Student: The target is a DUF3168 domain-containing protein from Actinomycetaceae: MAGRFPDALDAIEHILAGLVATVRWMPAQLDVLPVAHIRRRSGQSPTVTWQRTVRVQVDVYGQDRDATELVAEQVRDRLENHGGPHITPAGVIDRITVDLEPADTPFIADDLSLITLTVSAVCRATH

The starting binder is a nanobody, numbered sequentially along its chain: QVQLQESGGGLVQPGGSLRLSCAASGTDDAFDYAGWYRQAPGKERELVASINYDLFTFYAESVEGRFTISRDNVKNTLYLQMNSLKPEDTAMYYCRDFYDGSWGQGTQVTVSS

Tutor: All structures and binding effects here come from computer modelling, with nothing measured.

Student: In the binder, CDR2's Phe58 rests on target Phe107. CDR3's Tyr99 hydrogen-bonds to target Arg39 and Asp59 and lies against Arg41, Gln57 and Thr116. Does p.Phe58Tyr/p.Tyr99Phe make the association less stable?

Tutor: Yes, far less stable in the prediction, with no reliable binding pose. Losing Tyr99's hydrogen-bonding hydroxyl may be responsible, but the substitutions aren't separated.

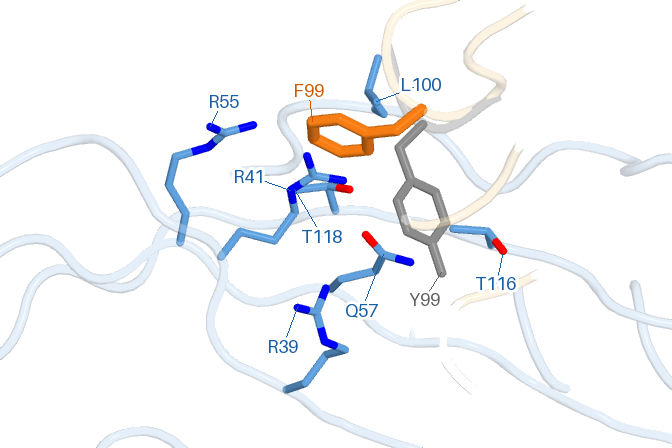
p.Tyr99Phe near target Arg39, Arg41 and Gln57, with the old side chain gray, the new orange and target residues blue. These views use one predicted model apiece and draw its polar contacts as dashes; the discussion ignores those that don't recur across predictions.

Student: In CDR1, Asp32 forms a salt bridge with target Arg39, while Tyr33 touches Thr105, Pro106, Ile108, Leu114 and Thr116 and bonds to Pro106's backbone. CDR2's Asn52 bonds to target Tyr61 and touches Leu114. Would p.Asp32Asn/p.Tyr33Trp/p.Asn52Leu be a stronger or weaker candidate?

Tutor: Stronger, the model suggests, so it becomes the reference, our best design so far. Trp33 covers much the same patch, and Leu52 meets target Tyr61 and Ile108. Binder Asp29 leaves target Arg41 and Ser42 to take over the Arg39 bridge. Added hydrophobic burial plausibly outweighs the lost hydrogen bonds.

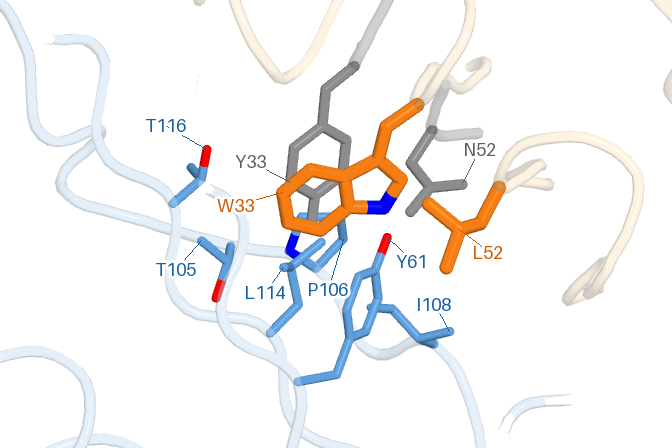
p.Tyr33Trp and p.Asn52Leu among target Tyr61, Pro106, Ile108 and Leu114.

Student: CDR3's Gly101 has no steady target contact. Say what p.Gly101Leu does to the interaction.

Tutor: It is predicted to tighten it, and is carried forward. Leu101 reaches target Leu100 and Pro102, probably adding nonpolar contact where glycine offered no side chain.

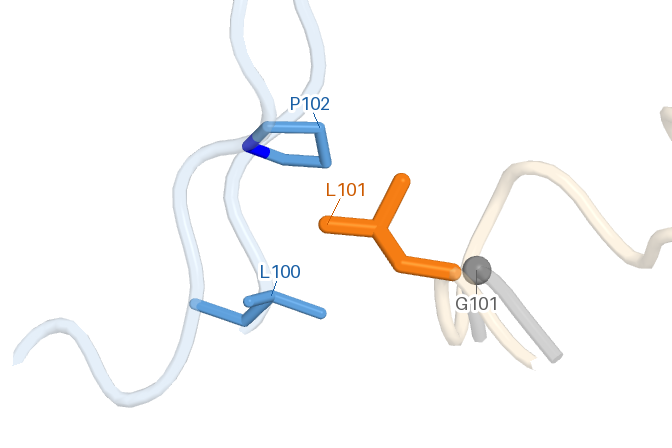
p.Gly101Leu beside target Leu100 and Pro102.

Student: Asp29 pairs with target Arg39, Leu52 touches Ile108, and Leu101 has those new contacts. Imagine a version differing only by p.Asp29Ser/p.Leu52Trp/p.Leu101Ile. How would its affinity compare?

Tutor: Much lower predicted affinity than the reference, without a dependable pose. The lost charge or tryptophan's bulk could be responsible.

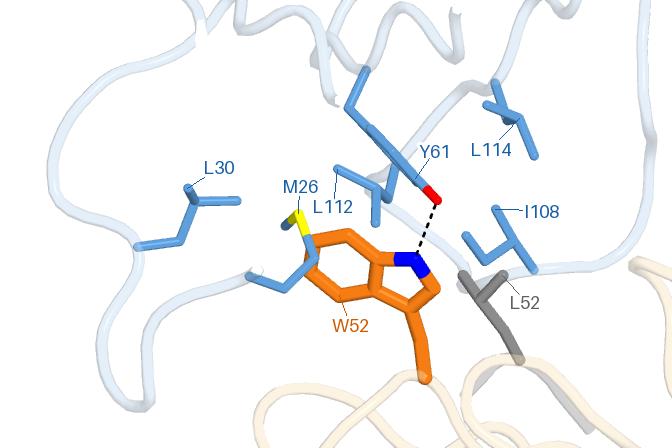
p.Leu52Trp among target Tyr61, Ile108 and Leu114.

Student: Trp33 lies against target Ile108, Leu114 and Thr116. In CDR2, Leu55 touches target Met26, Ala28 and Leu30, and Phe56 touches Ile108, Ala109 and Leu112. Is binding better with p.Trp33Tyr/p.Leu55Ile/p.Phe56Arg?

Tutor: No, predicted binding is worse. Tyr33 bonds to target Thr105 and Pro106's backbone, and Arg56 pairs with Asp111, but these positions give up target Met26, Ala109 and Thr116. The polar gains may not repay the lost packing.

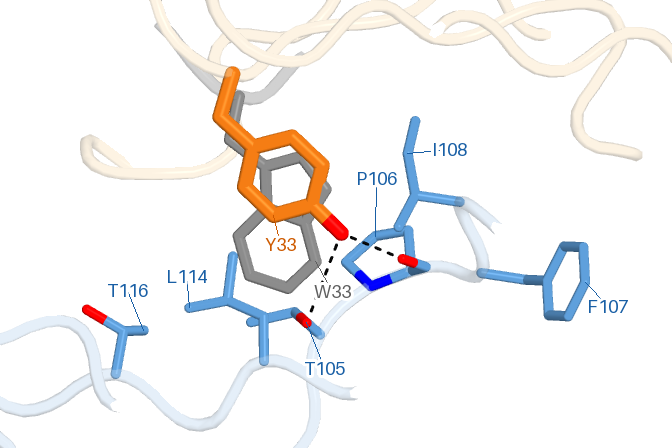
p.Trp33Tyr near target Thr105, Pro106 and Leu114.

Student: Tyr99 sits against target Gln57 and Thr116 and bonds to Asp59. Does p.Tyr99Asn make the association less stable?

Tutor: Yes, far less; the model cannot place the binder with confidence. Asparagine is probably too short to replace both the ring's packing and the hydroxyl's bond.

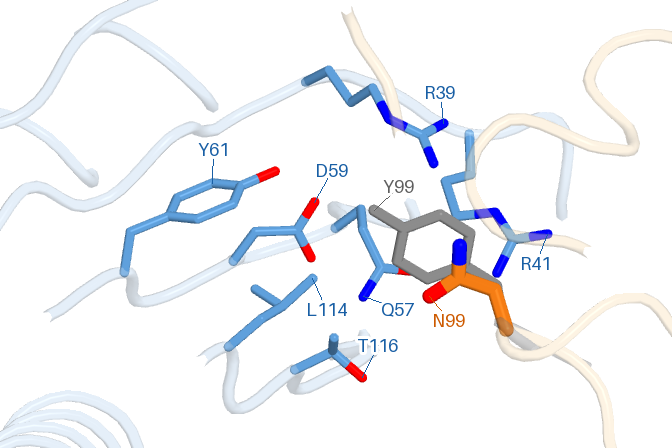
p.Tyr99Asn laid onto the reference pose, near target Gln57, Asp59 and Thr116.

Student: Would p.Trp33Tyr alone, replacing the ring against target Ile108, Leu114 and Thr116, give a stronger or weaker candidate?

Tutor: Much weaker, by prediction. Tyr33 bonds to target Pro106's backbone but loses Thr116, and binder Leu101 loses target Pro102. Tryptophan's broader ring seems to fill this patch better.

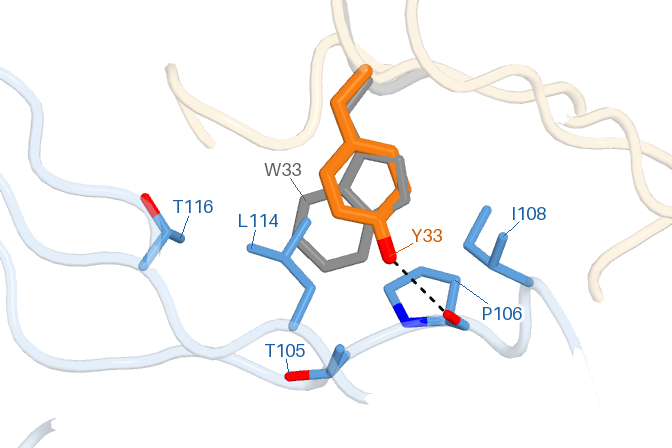
p.Trp33Tyr among target Pro106, Ile108, Leu114 and Thr116.

Student: CDR3's Asp100 forms a salt bridge with target Arg41. What does p.Asp100Gly do to the interaction?

Tutor: It loosens it greatly in the model, leaving no trustworthy pose. Glycine removes the charge and may also make the loop too flexible.

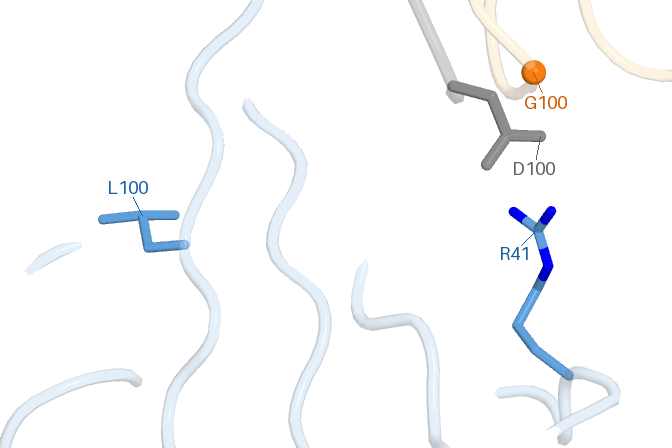
p.Asp100Gly near target Arg41 and Leu100.

Student: CDR2's Tyr53 touches target Met26 and His37 and bonds to Arg39; Phe56 covers Ile108, Ala109 and Leu112. How would affinity compare with p.Tyr53Gly/p.Phe56Met?

Tutor: Far lower than the reference, as computed, and the pose is uncertain. Stripping away Tyr53's side chain is a plausible cause, though it isn't isolated.

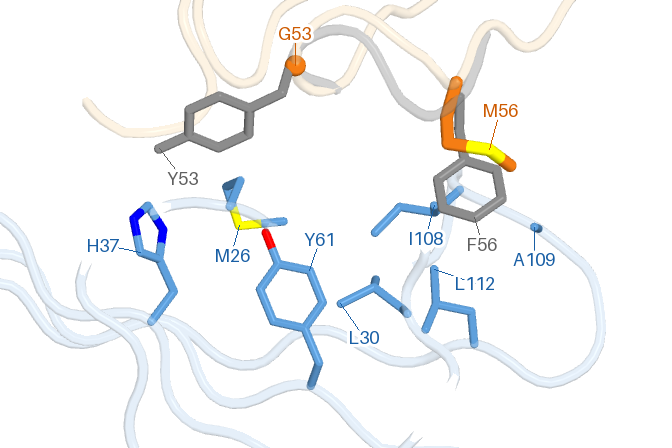
p.Tyr53Gly and p.Phe56Met laid onto the reference pose, near target Met26, His37, Ile108 and Leu112.

Student: Asn32 only grazes target Arg39. Is binding better with p.Asn32Thr?

Tutor: No, it is predicted to be worse. Thr32 grazes the same residue, while binder Leu55 loses target Leu30. The contacts don't clearly explain the drop.

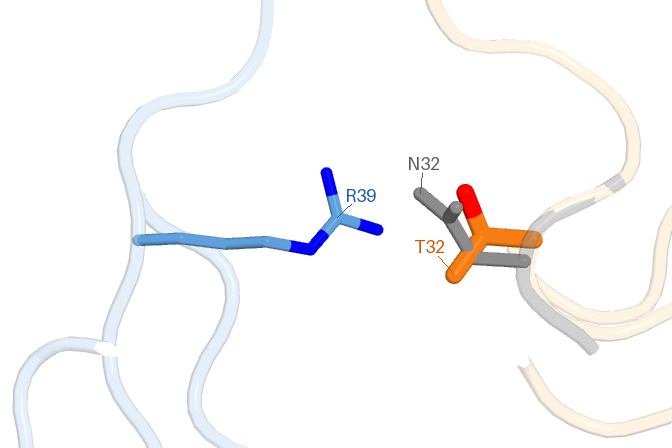
p.Asn32Thr beside target Arg39.

Student: Trp33 covers the target's Ile108 patch, and Leu101 meets target Leu100 and Pro102. Does p.Trp33Tyr/p.Leu101Arg make the association less stable?

Tutor: Yes, the modelled association is less stable. Tyr33 bonds to target Thr105 and Pro106 but loses Ile108 and Thr116. Arg101 bonds to target Thr116 and Glu101's backbone, perhaps explaining why this mutant suffers less than p.Trp33Tyr alone.

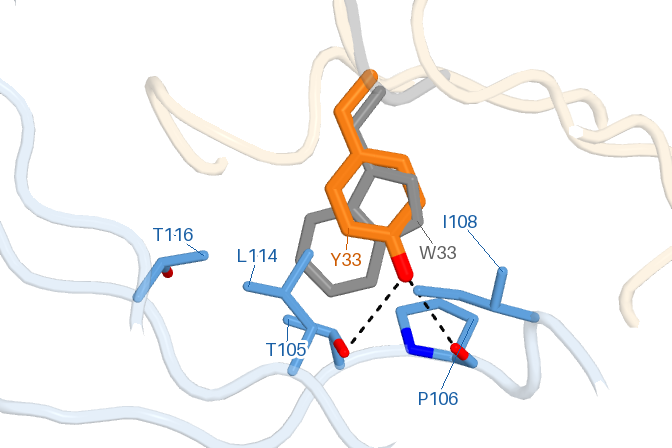
p.Trp33Tyr near target Thr105, Pro106 and Leu114.

Student: Leu55 rests on target Met26, Ala28 and Leu30. Would p.Leu55Arg be a stronger or weaker candidate?

Tutor: Neither; it seems equivalent in the model, so the reference stays. Arg55 bonds to the backbone of target Pro27 and Ala28, apparently offsetting the lost nonpolar contact.

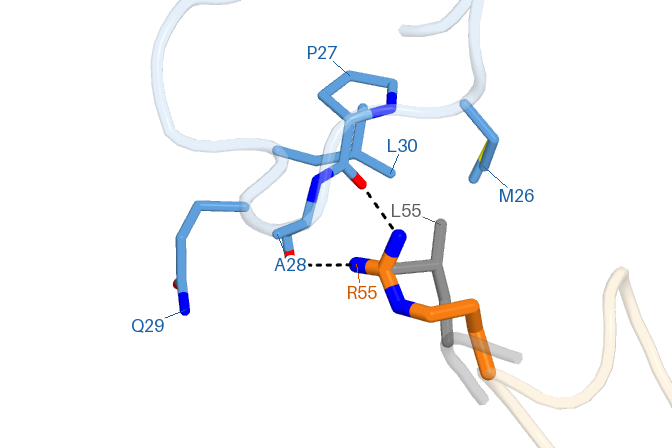
p.Leu55Arg along the target loop from Met26 to Leu30.

Student: Asn32 skims target Arg39, and CDR2's Ser50 skims Phe107. Say what p.Asn32Tyr/p.Ser50Ile does to the interaction.

Tutor: The prediction is a much looser interaction with no settled pose. Either larger side chain might crowd the interface or distort its loop.

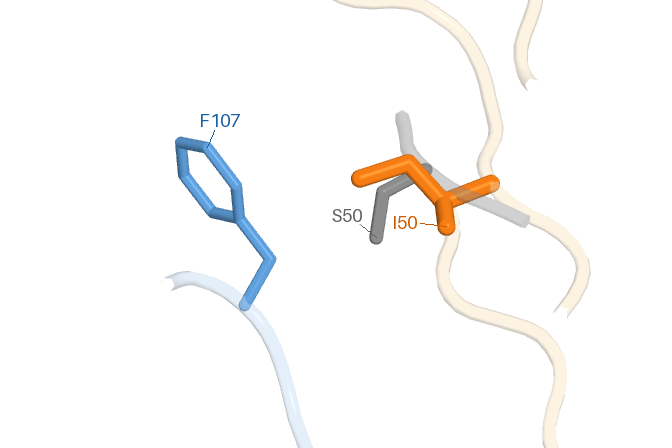
p.Ser50Ile beside target Phe107.

Student: Leu52 touches target Ile108, and Leu55 the loop around Ala28. Imagine p.Leu52Trp/p.Leu55Tyr. How would affinity compare?

Tutor: Much lower predicted affinity, again with no convincing pose. Both mutants carrying Trp52 fare this way, suggesting limited room there, although neither isolates it.

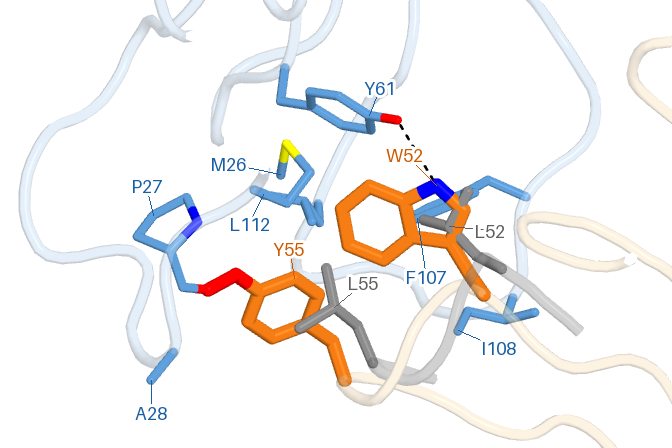
p.Leu52Trp and p.Leu55Tyr near target Met26, Ala28, Tyr61 and Ile108.

Student: Phe56 contacts target Ile108, Ala109 and Leu112, while Phe58 now just brushes Phe107 and Ile108. Is binding better with p.Phe56Leu/p.Phe58Asn?

Tutor: Yes, predicted binding improves, making this the reference. Leu56 keeps only target Ile108, but Asn58 hydrogen-bonds to the backbone of Phe107 and Ile108, and binder Leu55 gains target Gln29. An amide may suit that backbone better than a loosely held ring.

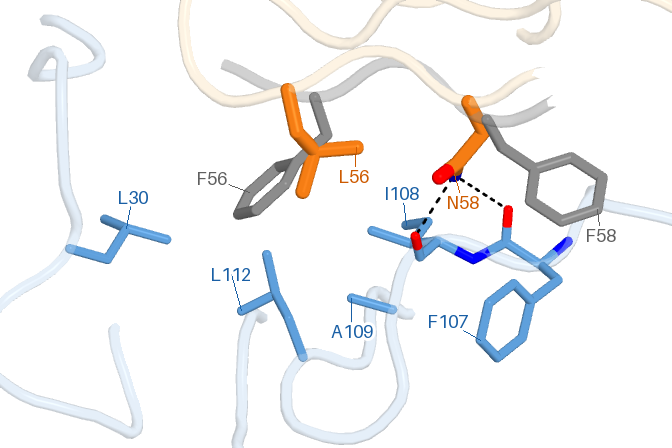
p.Phe56Leu and p.Phe58Asn near target Phe107, Ile108 and Leu112.

Student: Asn32 grazes target Arg39, Trp33 spans Thr105, Pro106, Ile108, Leu114 and Thr116, and Leu101 now only brushes target Leu100. Does p.Asn32Asp/p.Trp33Phe/p.Leu101Lys make the association less stable?

Tutor: Yes, far less stable, as modelled. Asp32 bridges to target Arg39, but Phe33 misses Thr116 and Lys101 finds no steady partner. The smaller ring may again be costly.

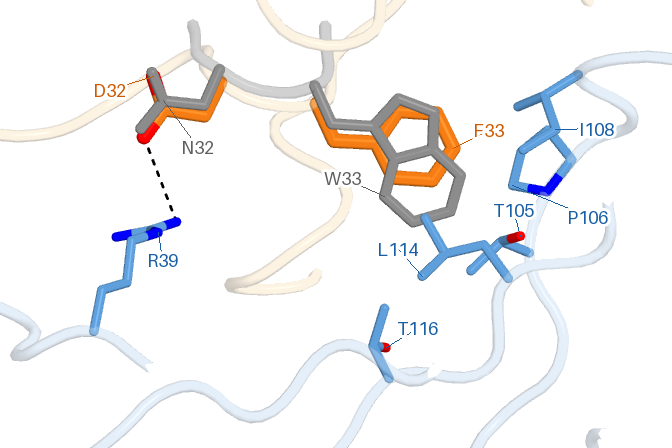
p.Trp33Phe and p.Asn32Asp near target Arg39, Pro106, Leu114 and Thr116.

Student: With Asn32 grazing target Arg39 and Leu56 touching Ile108, would p.Asn32Asp/p.Leu56Phe be stronger or weaker?

Tutor: Weaker, the model indicates. Asp32 pairs with target Arg39 and Phe56 regains Ala109 and Leu112, while binder Leu55 loses target Gln29. Those gains leave the decline largely unexplained.

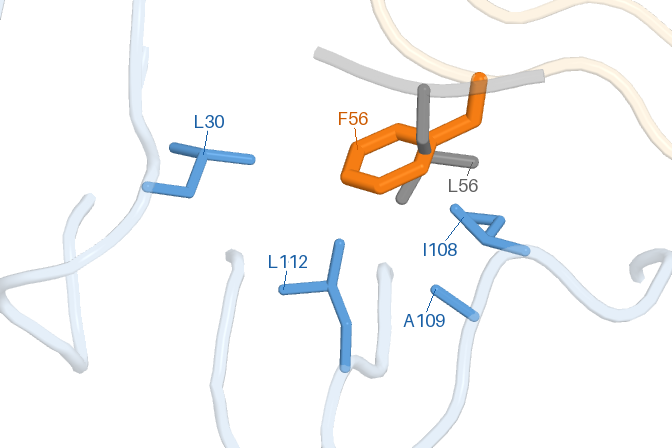
p.Leu56Phe near target Ile108, Ala109 and Leu112.

Student: Which design is best overall?

Tutor: The one carrying p.Asp32Asn/p.Tyr33Trp/p.Asn52Leu/p.Phe56Leu/p.Phe58Asn/p.Gly101Leu, with a confidently modelled interface and far better predicted binding than the start: QVQLQESGGGLVQPGGSLRLSCAASGTDDAFNWAGWYRQAPGKERELVASILYDLLTNYAESVEGRFTISRDNVKNTLYLQMNSLKPEDTAMYYCRDFYDLSWGQGTQVTVSS

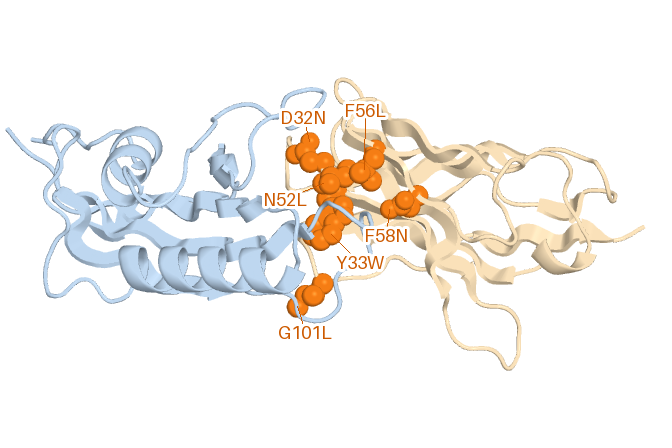
The final complex, with the target pale blue, the binder pale orange and side chains that differ from the start as orange spheres.

Student: What does this target want from a binder?

Tutor: The predictions favor hydrophobic cover around target Pro106, Ile108 and Leu114: a broad tryptophan at binder position 33, with leucines at 52 and 56. Around that, they favor well-placed polar groups: binder Tyr99 to target Asp59, Asn58 to the Phe107 and Ile108 backbone, Tyr53 and Asp29 to Arg39, and Asp100 for its earlier pairing with Arg41. Leucine beats glycine at binder position 101, and 55 accepts leucine or arginine.

They disfavor shrinking Trp33 or Tyr99, removing Asp100's side chain, and replacing Asn32 with threonine. Less certainly, since these come in combinations, avoid extra bulk at binder positions 50 and 52, glycine at 53, and restoring Asp32 just to add a salt bridge.